Tuning a minibinder against a minor capsid protein

The starting design, an 89-residue minibinder, sat against a minor capsid protein, or possibly one domain of it. Two of its strands paired with the target's N-terminal strand, while two helices rested against a neighboring helical patch.

Target sequence: MAFAILRHSKRGALMNNLMIHSCTYEAPATSDRDGNKTYGAPVELQRVRVVMELATVRNNEGEAKNDVGTLYYTPFVSSPQIIPEELARVTWQGKTYTIRKVYPCYTQGGEVVHHYEAALV

Starting binder: QEVRELSDEEVVDILNKAPGFVEIVMKYMLDFKEIIVRQIEETDDYVDYEITATFTPINPNETITPTGDGTLTRDGNTYTFTETVRIPR

Predicted starting complex, target first:
């Protein structure tokens, strides 16, 4: 039988141990001068967390039943520094997803974003 | 049956495989008082670990409503979260 006790864990240190994924992020497509739609240059995000989950059901204000996962990104741990954007493209484990919605979660003071939750479809 | 302490590396590996615990850490601003990981069963096919985490929300007005695996109980402003994780051998 084996056990361990972790005491007085700070959230930042714990998140660093759980932010173990890398993914490709491409900013939402824009039209160029010729009308072609082009996503932003690929950026390799380091120290993020991708959680794949069963479809999420939301009430009638938002349609989220096709969400297949969540990308967690924190400016305190993740790199490079970006702000995740709705309609951006994310590639994780060879599959491509679109960010449907980005939820900022603020520190206790309410002025600094602690992390983002990006719903993937 | 011998009792041994899990290394920090083993604990981190187990916690990374606990979807309910990961959700709690990622979604909420929590001040963790204690996290206990203990082996509760070992067979030829898997090892089961129990995670018990005790914490308070940093914002005392925040409601913690986990949607994934595990069980959350509350006593005052202190929460206890428990999840069993099965790791194949």
């Amino acid at each position: 039988m084996a056990f361990a006790i972790l005491r007085h864990s700070k959230r930042g240190a714990l998140m660093n141990n759980l932010m173990i994924h890398s993914c490709t992020y491409e900013a939402p497509a824009t039209s160029d001068r010729d009308g072609n739609k082009t996503y932003g240059a690929p950026v390799e995000l380091q120290r993020v967390r991708v959680v794949m989950e069963l479809a999420t059901v939301r009430n009638n204000e938002g349609e989220a039943k096709n969400d297949v996962g969540t990308l967690y990104y924190t400016p305190f741990v993740s790199s490079p520094q970006i702000i995740p954007e709705e309609l951006a493209r994310v590639t994780w484990q060879g599959k491509t997803y679109t960010i449907r919605k980005v939820y900022p979660c603020y520190t206790q003071g309410g002025e600094v974003v602690h992390h983002y939750e990006a719903a993937l479809v | 049956q011998e009792v041994r302490e899990l290394s920090d590396e083993e604990v981190v590996d187990i916690l990374n495989k606990a979807p309910g615990f990961v959700e709690i850490v990622m979604k909420y601003m929590l001040d963790f008082k204690e996290i206990i990981v203990r082996q509760i069963e070992e067979t030829d096919d898997y090892v089961d670990y129990e995670i018990t985490a005790t914490f308070t929300p940093i914002n005392p007005n925040e409601t913690i409503t986990p949607t994934g695996d595990g069980t959350l109980t509350r006593d005052g402003n202190t929460y206890t979260f428990t999840e069993t994780v099965r790791i194949p051998r």

All structures here were computed, and every verdict on binding is a prediction from a modeled interface, not a measurement. Mutations always refer to the binder.

The first step combined p.Lys27Met and p.Tyr28Asp. Lys27, in the second helix, grazed the target's Arg11, Tyr72, His115 and Glu117, and the backbone of Tyr28, in the following loop, hydrogen-bonded to Arg11. Predicted affinity fell. Asp28 gained a salt bridge to Arg11 and a hydrogen bond to the target's His114, but the backbones of binder Val25 and Met26 let go of Arg11. That may have been a poor trade, though neither mutation can be singled out.

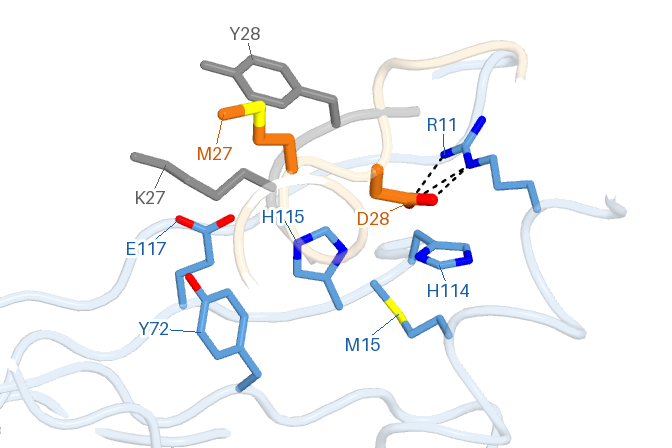
The p.Tyr28Asp and p.Lys27Met sites near target Arg11, Tyr72 and His114, with old side chains gray, new ones orange and target residues blue. Only one of the repeated predictions is pictured each time, with dashes for its possible hydrogen bonds; some don't hold up in repeat predictions, and the text doesn't count them.

Next came p.Asn16Gly in the first helix, where asparagine hydrogen-bonded to the target's Asn17 backbone and Arg49 and lay against Leu18 and Ile20. The mutation was predicted to be strongly deleterious. The variant could not be placed reliably on the target. Glycine offers no side chain for these interactions and may also loosen the helix.

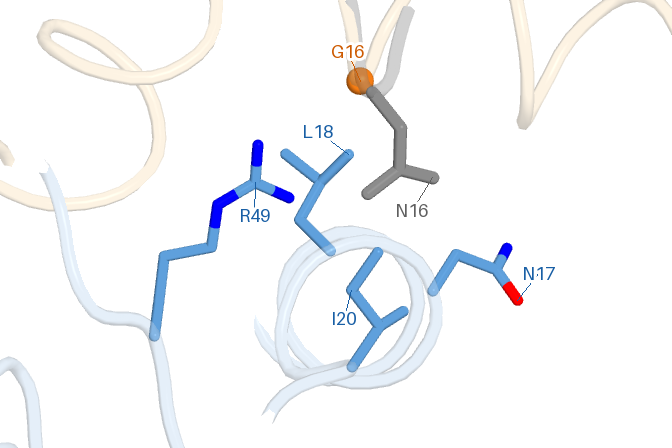
The p.Asn16Gly variant laid onto the earlier pose, beside target Asn17, Leu18, Ile20 and Arg49.

In the second strand, p.Ile36Met was paired with p.Gln39Met. Ile36 leaned on the target's Ile5, while Gln39 touched Ala2 and paired with its backbone. The combination was predicted to be neutral and was not kept. Both methionines preserved those contacts, suggesting some latitude in side chain here.

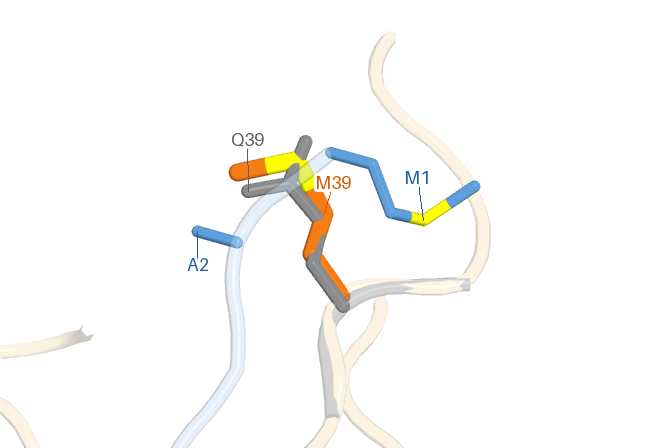
The p.Gln39Met site beside target Met1 and Ala2.

With p.Lys27Ser, the lysine that skimmed the target's Arg11, Tyr72, His115 and Glu117 was changed alone. The variant was inferior by the score, although serine made a hydrogen bond to Tyr72. Lysine's reach or positive charge may have mattered more than its light contacts implied.

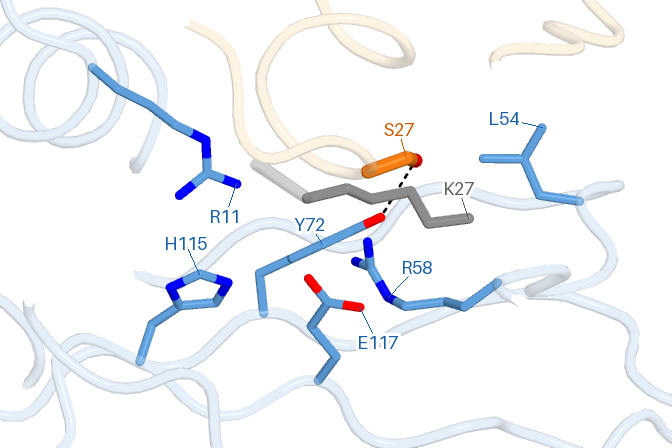
The p.Lys27Ser site, with target Arg11, Tyr72, His115 and Glu117.

The mutation p.Arg38Ala trimmed a second-strand side chain that rested on the target's Phe3. Predicted affinity held about level, and the starting design remained the running best. Alanine made no lasting contact, so the arginine's packing appeared dispensable.

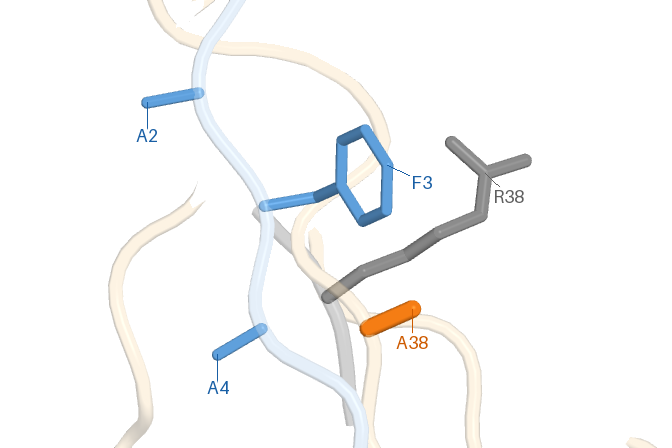
The p.Arg38Ala site across from target Ala2, Phe3 and Ala4.

Then p.Met26Lys put a charge into the second helix. Met26 nestled among the target's Met15, Leu18, Met19, Arg49 and Tyr72, with its backbone bonded to Arg11 and His115. The calculation strongly disfavored the change. No dependable pose emerged, plausibly because lysine brought a positive charge into a largely hydrophobic pocket beside Arg49.

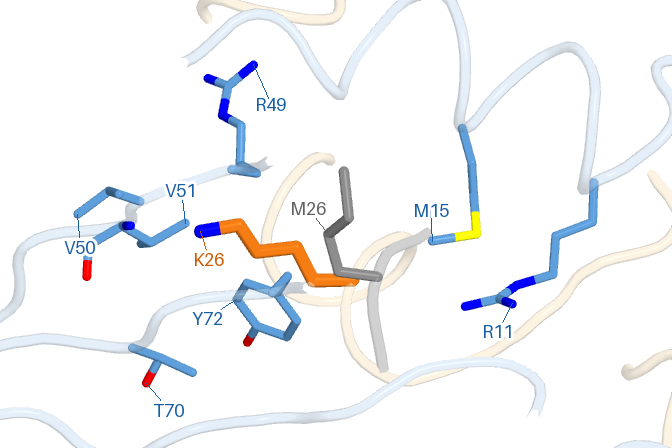
The p.Met26Lys variant superimposed on the earlier pose, near target Arg11, Met15, Arg49 and Tyr72.

Another step joined p.Leu6Phe with p.Lys27Leu. Leu6, in a loop, covered the target's Ala2, Phe3 and Ala4 and paired with the Phe3 backbone, while Lys27 had only its glancing contacts. The pair was predicted to destabilize the complex greatly. Phe6 retained leucine's partners and Leu27 stayed peripheral, but binder Gln39 stopped packing against target Ala2, and binder Ile58 left target Gln108. Crowding by the ring and loss of the lysine were both possible causes.

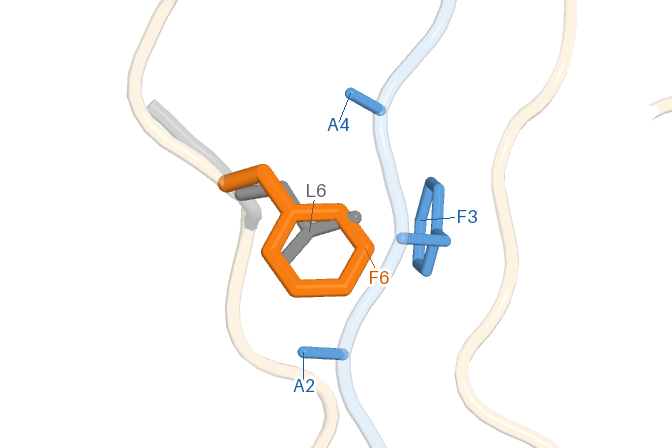
The p.Leu6Phe site against target Ala2, Phe3 and Ala4.

The mutations p.Val37Ile and p.Asp69Gly arrived together. Val37, in the second strand, paired with the backbone of the target's Ala4, and Asp69 sat in a loop without a stable target contact. Predicted affinity rose, and both were carried into the new running best. Ile37 kept the pairing and Gly69 stayed clear of the target. Elsewhere, binder Glu5 picked up contact with target Phe3 as binder Arg38 lost it, and Gln39 added a hydrogen bond to the target's Ala2 backbone. The strands may have settled more snugly, but the credit cannot be divided.

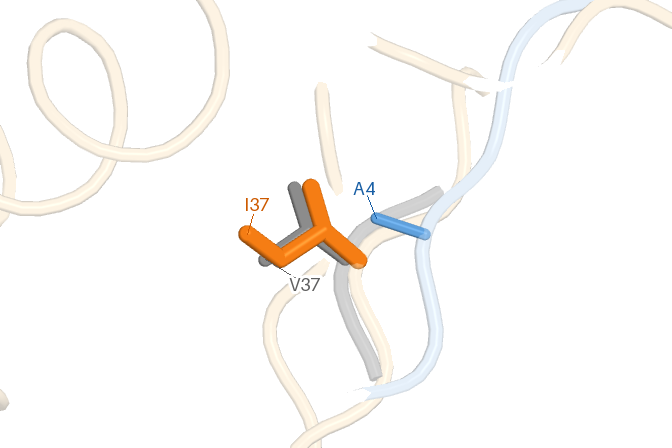
The p.Val37Ile site opposite target Ala4.

On that background, p.Lys33Asp reversed a charge in the second strand, where lysine's backbone paired with the target's His8. Predicted affinity fell sharply. Asp33 lost the pairing and merely brushed the target's Leu6, Arg7 and His8, while binder Ile35 left target Leu14. Aspartate is a poor strand former and may have frayed this end.

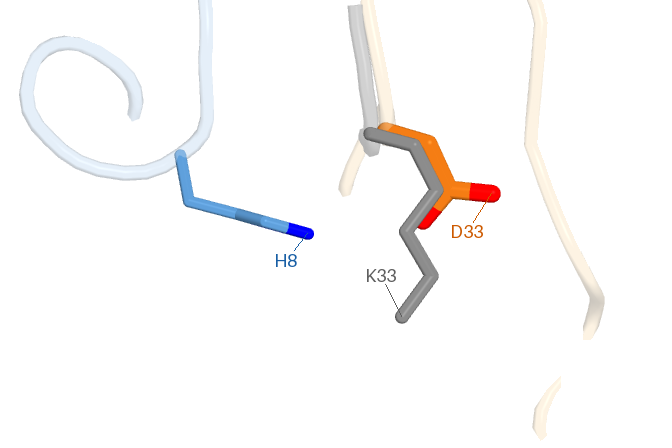
The p.Lys33Asp site next to target His8.

In p.Gln39Glu, an acid replaced the glutamine that touched the target's Met1 and Ala2 and bonded to the Ala2 backbone. The calculation showed no clear preference, so glutamine stayed. Glutamate reproduced the same contacts, consistent with its similar shape.

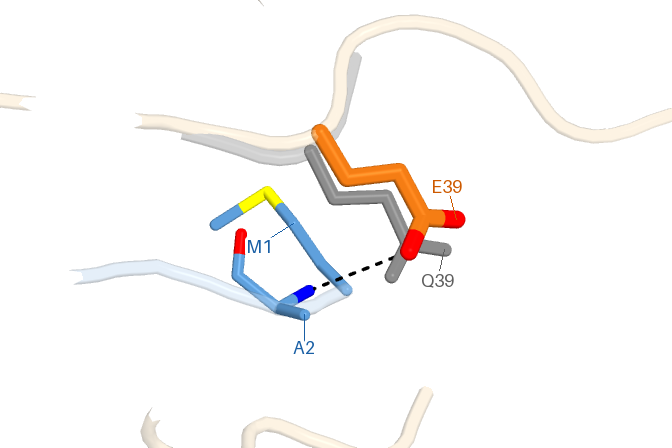
The p.Gln39Glu site alongside target Met1 and Ala2.

The mutation p.Met26Phe returned to the second helix, where methionine now lay among the target's Leu18, Met19, Arg49 and Tyr72 and bonded to His115 through its backbone. It was predicted to be beneficial and joined the running best. Phe26 kept those packing partners, added Met15 and directed its backbone bond to Arg11. Binder Lys27 also formed a salt bridge with target Glu53. The rigid, nonpolar ring probably filled the pocket more fully.

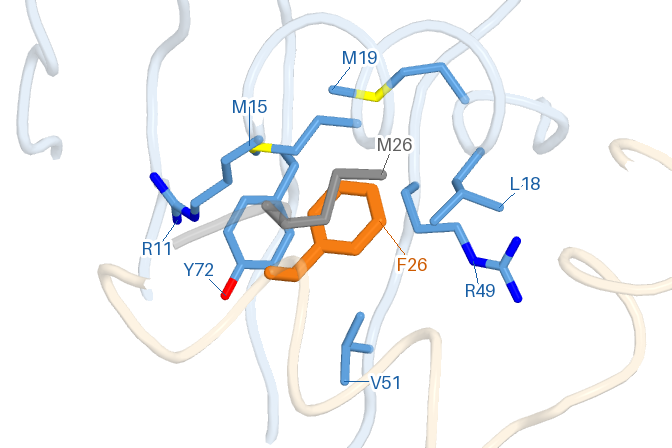
The p.Met26Phe site among target Met15, Leu18, Met19, Arg49 and Tyr72.

Next door, p.Val25Leu enlarged a residue that contacted the target's Leu14, Met15 and Leu18 and bonded to Arg11 through its backbone. This variant was inferior to the running best by the score. Leucine pressed against Arg11 and left Leu18, from which binder Asn16 and Val22 also withdrew, and Asn16 lost its bond to target Asn17. The extra length may have nudged the helices out of position.

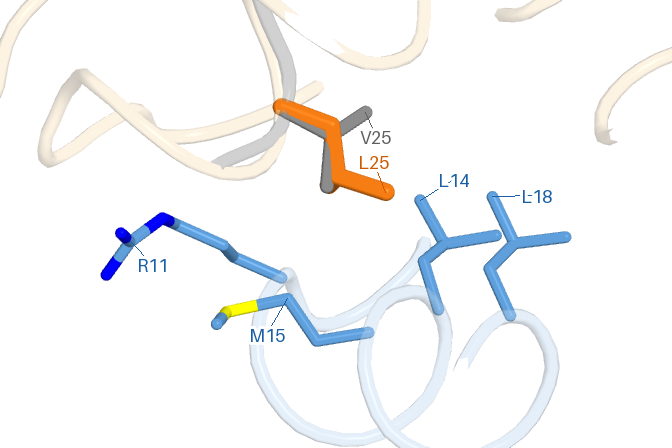
The p.Val25Leu site with target Arg11, Leu14, Met15 and Leu18.

Two earlier mutations, p.Asn16Gly and p.Gln39Glu, were then combined on the running best. Asn16 still engaged the target's Asn17, Leu18, Ile20 and Arg49, and Gln39 held Ala2. The pair was strongly disfavored by the calculation. Glu39 maintained the strand pairing, but Gly16 made only a backbone bond to Arg49, and binder Val22 and Phe26 lost Leu18. Given the earlier single mutations, glycine was the likely cause.

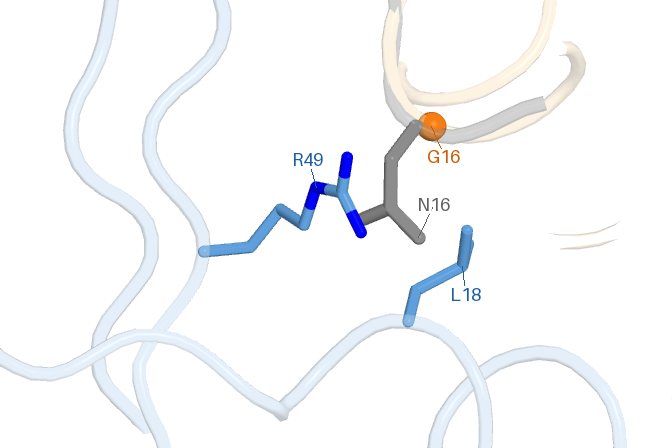
The p.Asn16Gly site near target Leu18 and Arg49, with the old binder laid onto the new pose.

The loop mutations p.Met29Gln and p.Thr67Ser altered residues that only grazed the target's Arg11 and Leu54, respectively. Predicted affinity was essentially unchanged, and neither was retained. Gln29 gained a hydrogen bond to Arg11, while Ser67 remained marginal. An exposed bond may do little more than replace one with water.

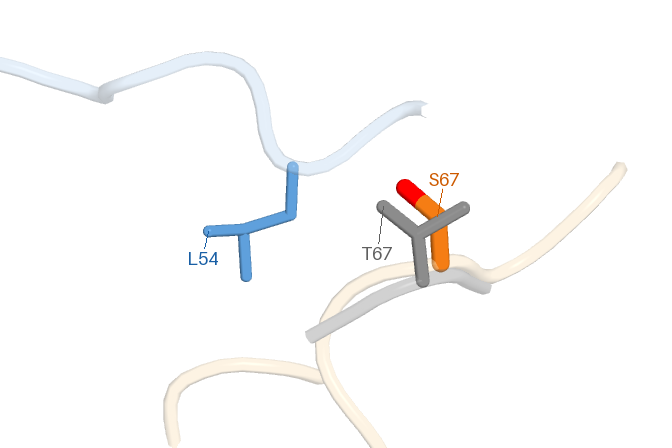
The p.Thr67Ser site near target Leu54.

At the binder's N-terminus, p.Gln1Leu replaced a residue in faint contact with the target's Met1. It was predicted to be neutral, leaving the running best in place. Leucine found no steady partner, as might be expected at a loose chain end.

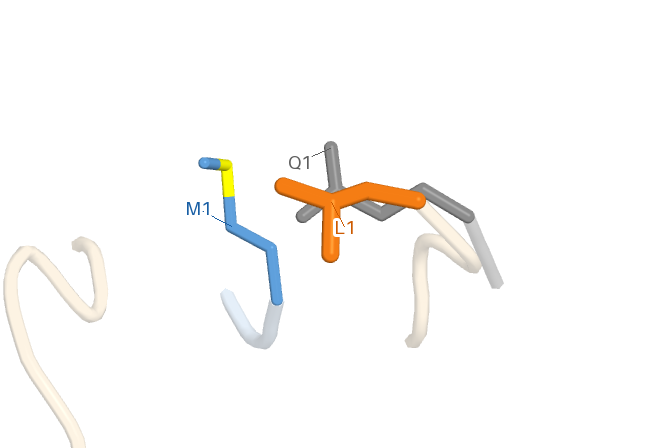
The p.Gln1Leu site by target Met1.

Back in the second strand, p.Glu34Ala accompanied p.Ile37Trp. Glu34 lay against the target's Ile5 and formed a salt bridge with Arg7, while Ile37 paired with Ala4. Together they were predicted to destabilize the complex severely. The salt bridge and the Ala4 pairing vanished, and binder Glu2, Val3 and Arg4 lost contacts with the target's Met1 or Phe3. Tryptophan may have wedged the strands apart, though the missing salt bridge could also have contributed.

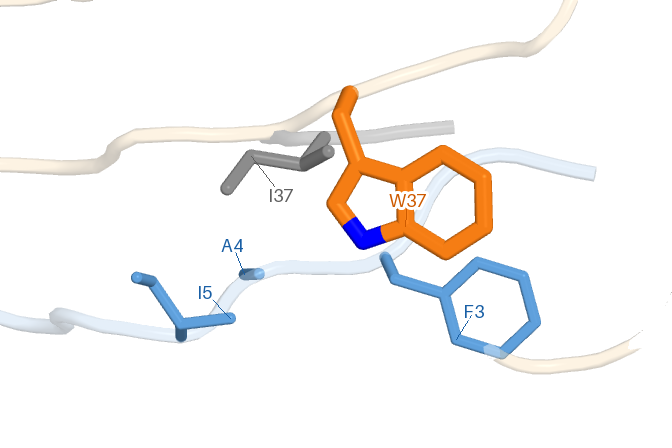
The p.Ile37Trp site facing target Phe3, Ala4 and Ile5.

The overall best design carried p.Met26Phe, p.Val37Ile and p.Asp69Gly. It was far superior to the start by the score, with a confidently modeled interface.

Final binder: QEVRELSDEEVVDILNKAPGFVEIVFKYMLDFKEIIIRQIEETDDYVDYEITATFTPINPNETITPTGGGTLTRDGNTYTFTETVRIPR

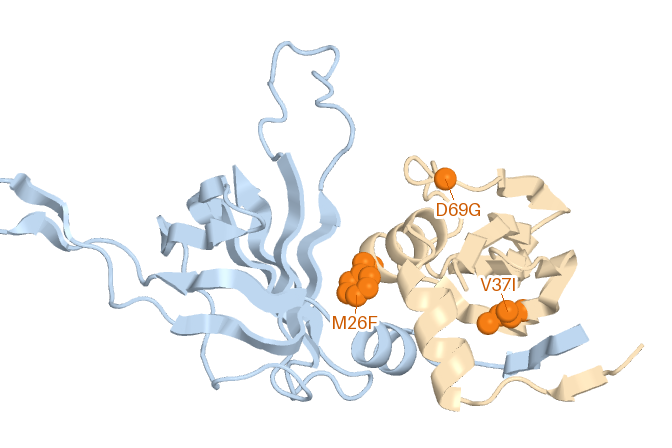
The final complex, with the target pale blue, the binder pale orange and side chains that differ from the start as orange spheres.

For this target, the predictions favored unbroken backbone pairing along its N-terminal residues, supplied by binder positions 2, 4, 6, 33, 35, 37 and 39. They also favored close packing around the target's Leu14, Met15 and Leu18, with compact valine at binder position 25, aromatic phenylalanine at 26 and asparagine at 16 to bond with target Asn17 and Arg49. Lysine was preferred at 27 and 33, and isoleucine at 37 was favored in company with glycine at 69. Binder positions 1, 29, 36, 38, 39 and 67 tolerated the substitutions tried.

The calculations argued against glycine at 16, leucine at 25, lysine at 26 and aspartate at 33. With less certainty, since these changes came in pairs, they also discouraged large rings at 6 and 37, aspartate at 28 and removal of the Glu34 salt bridge to target Arg7.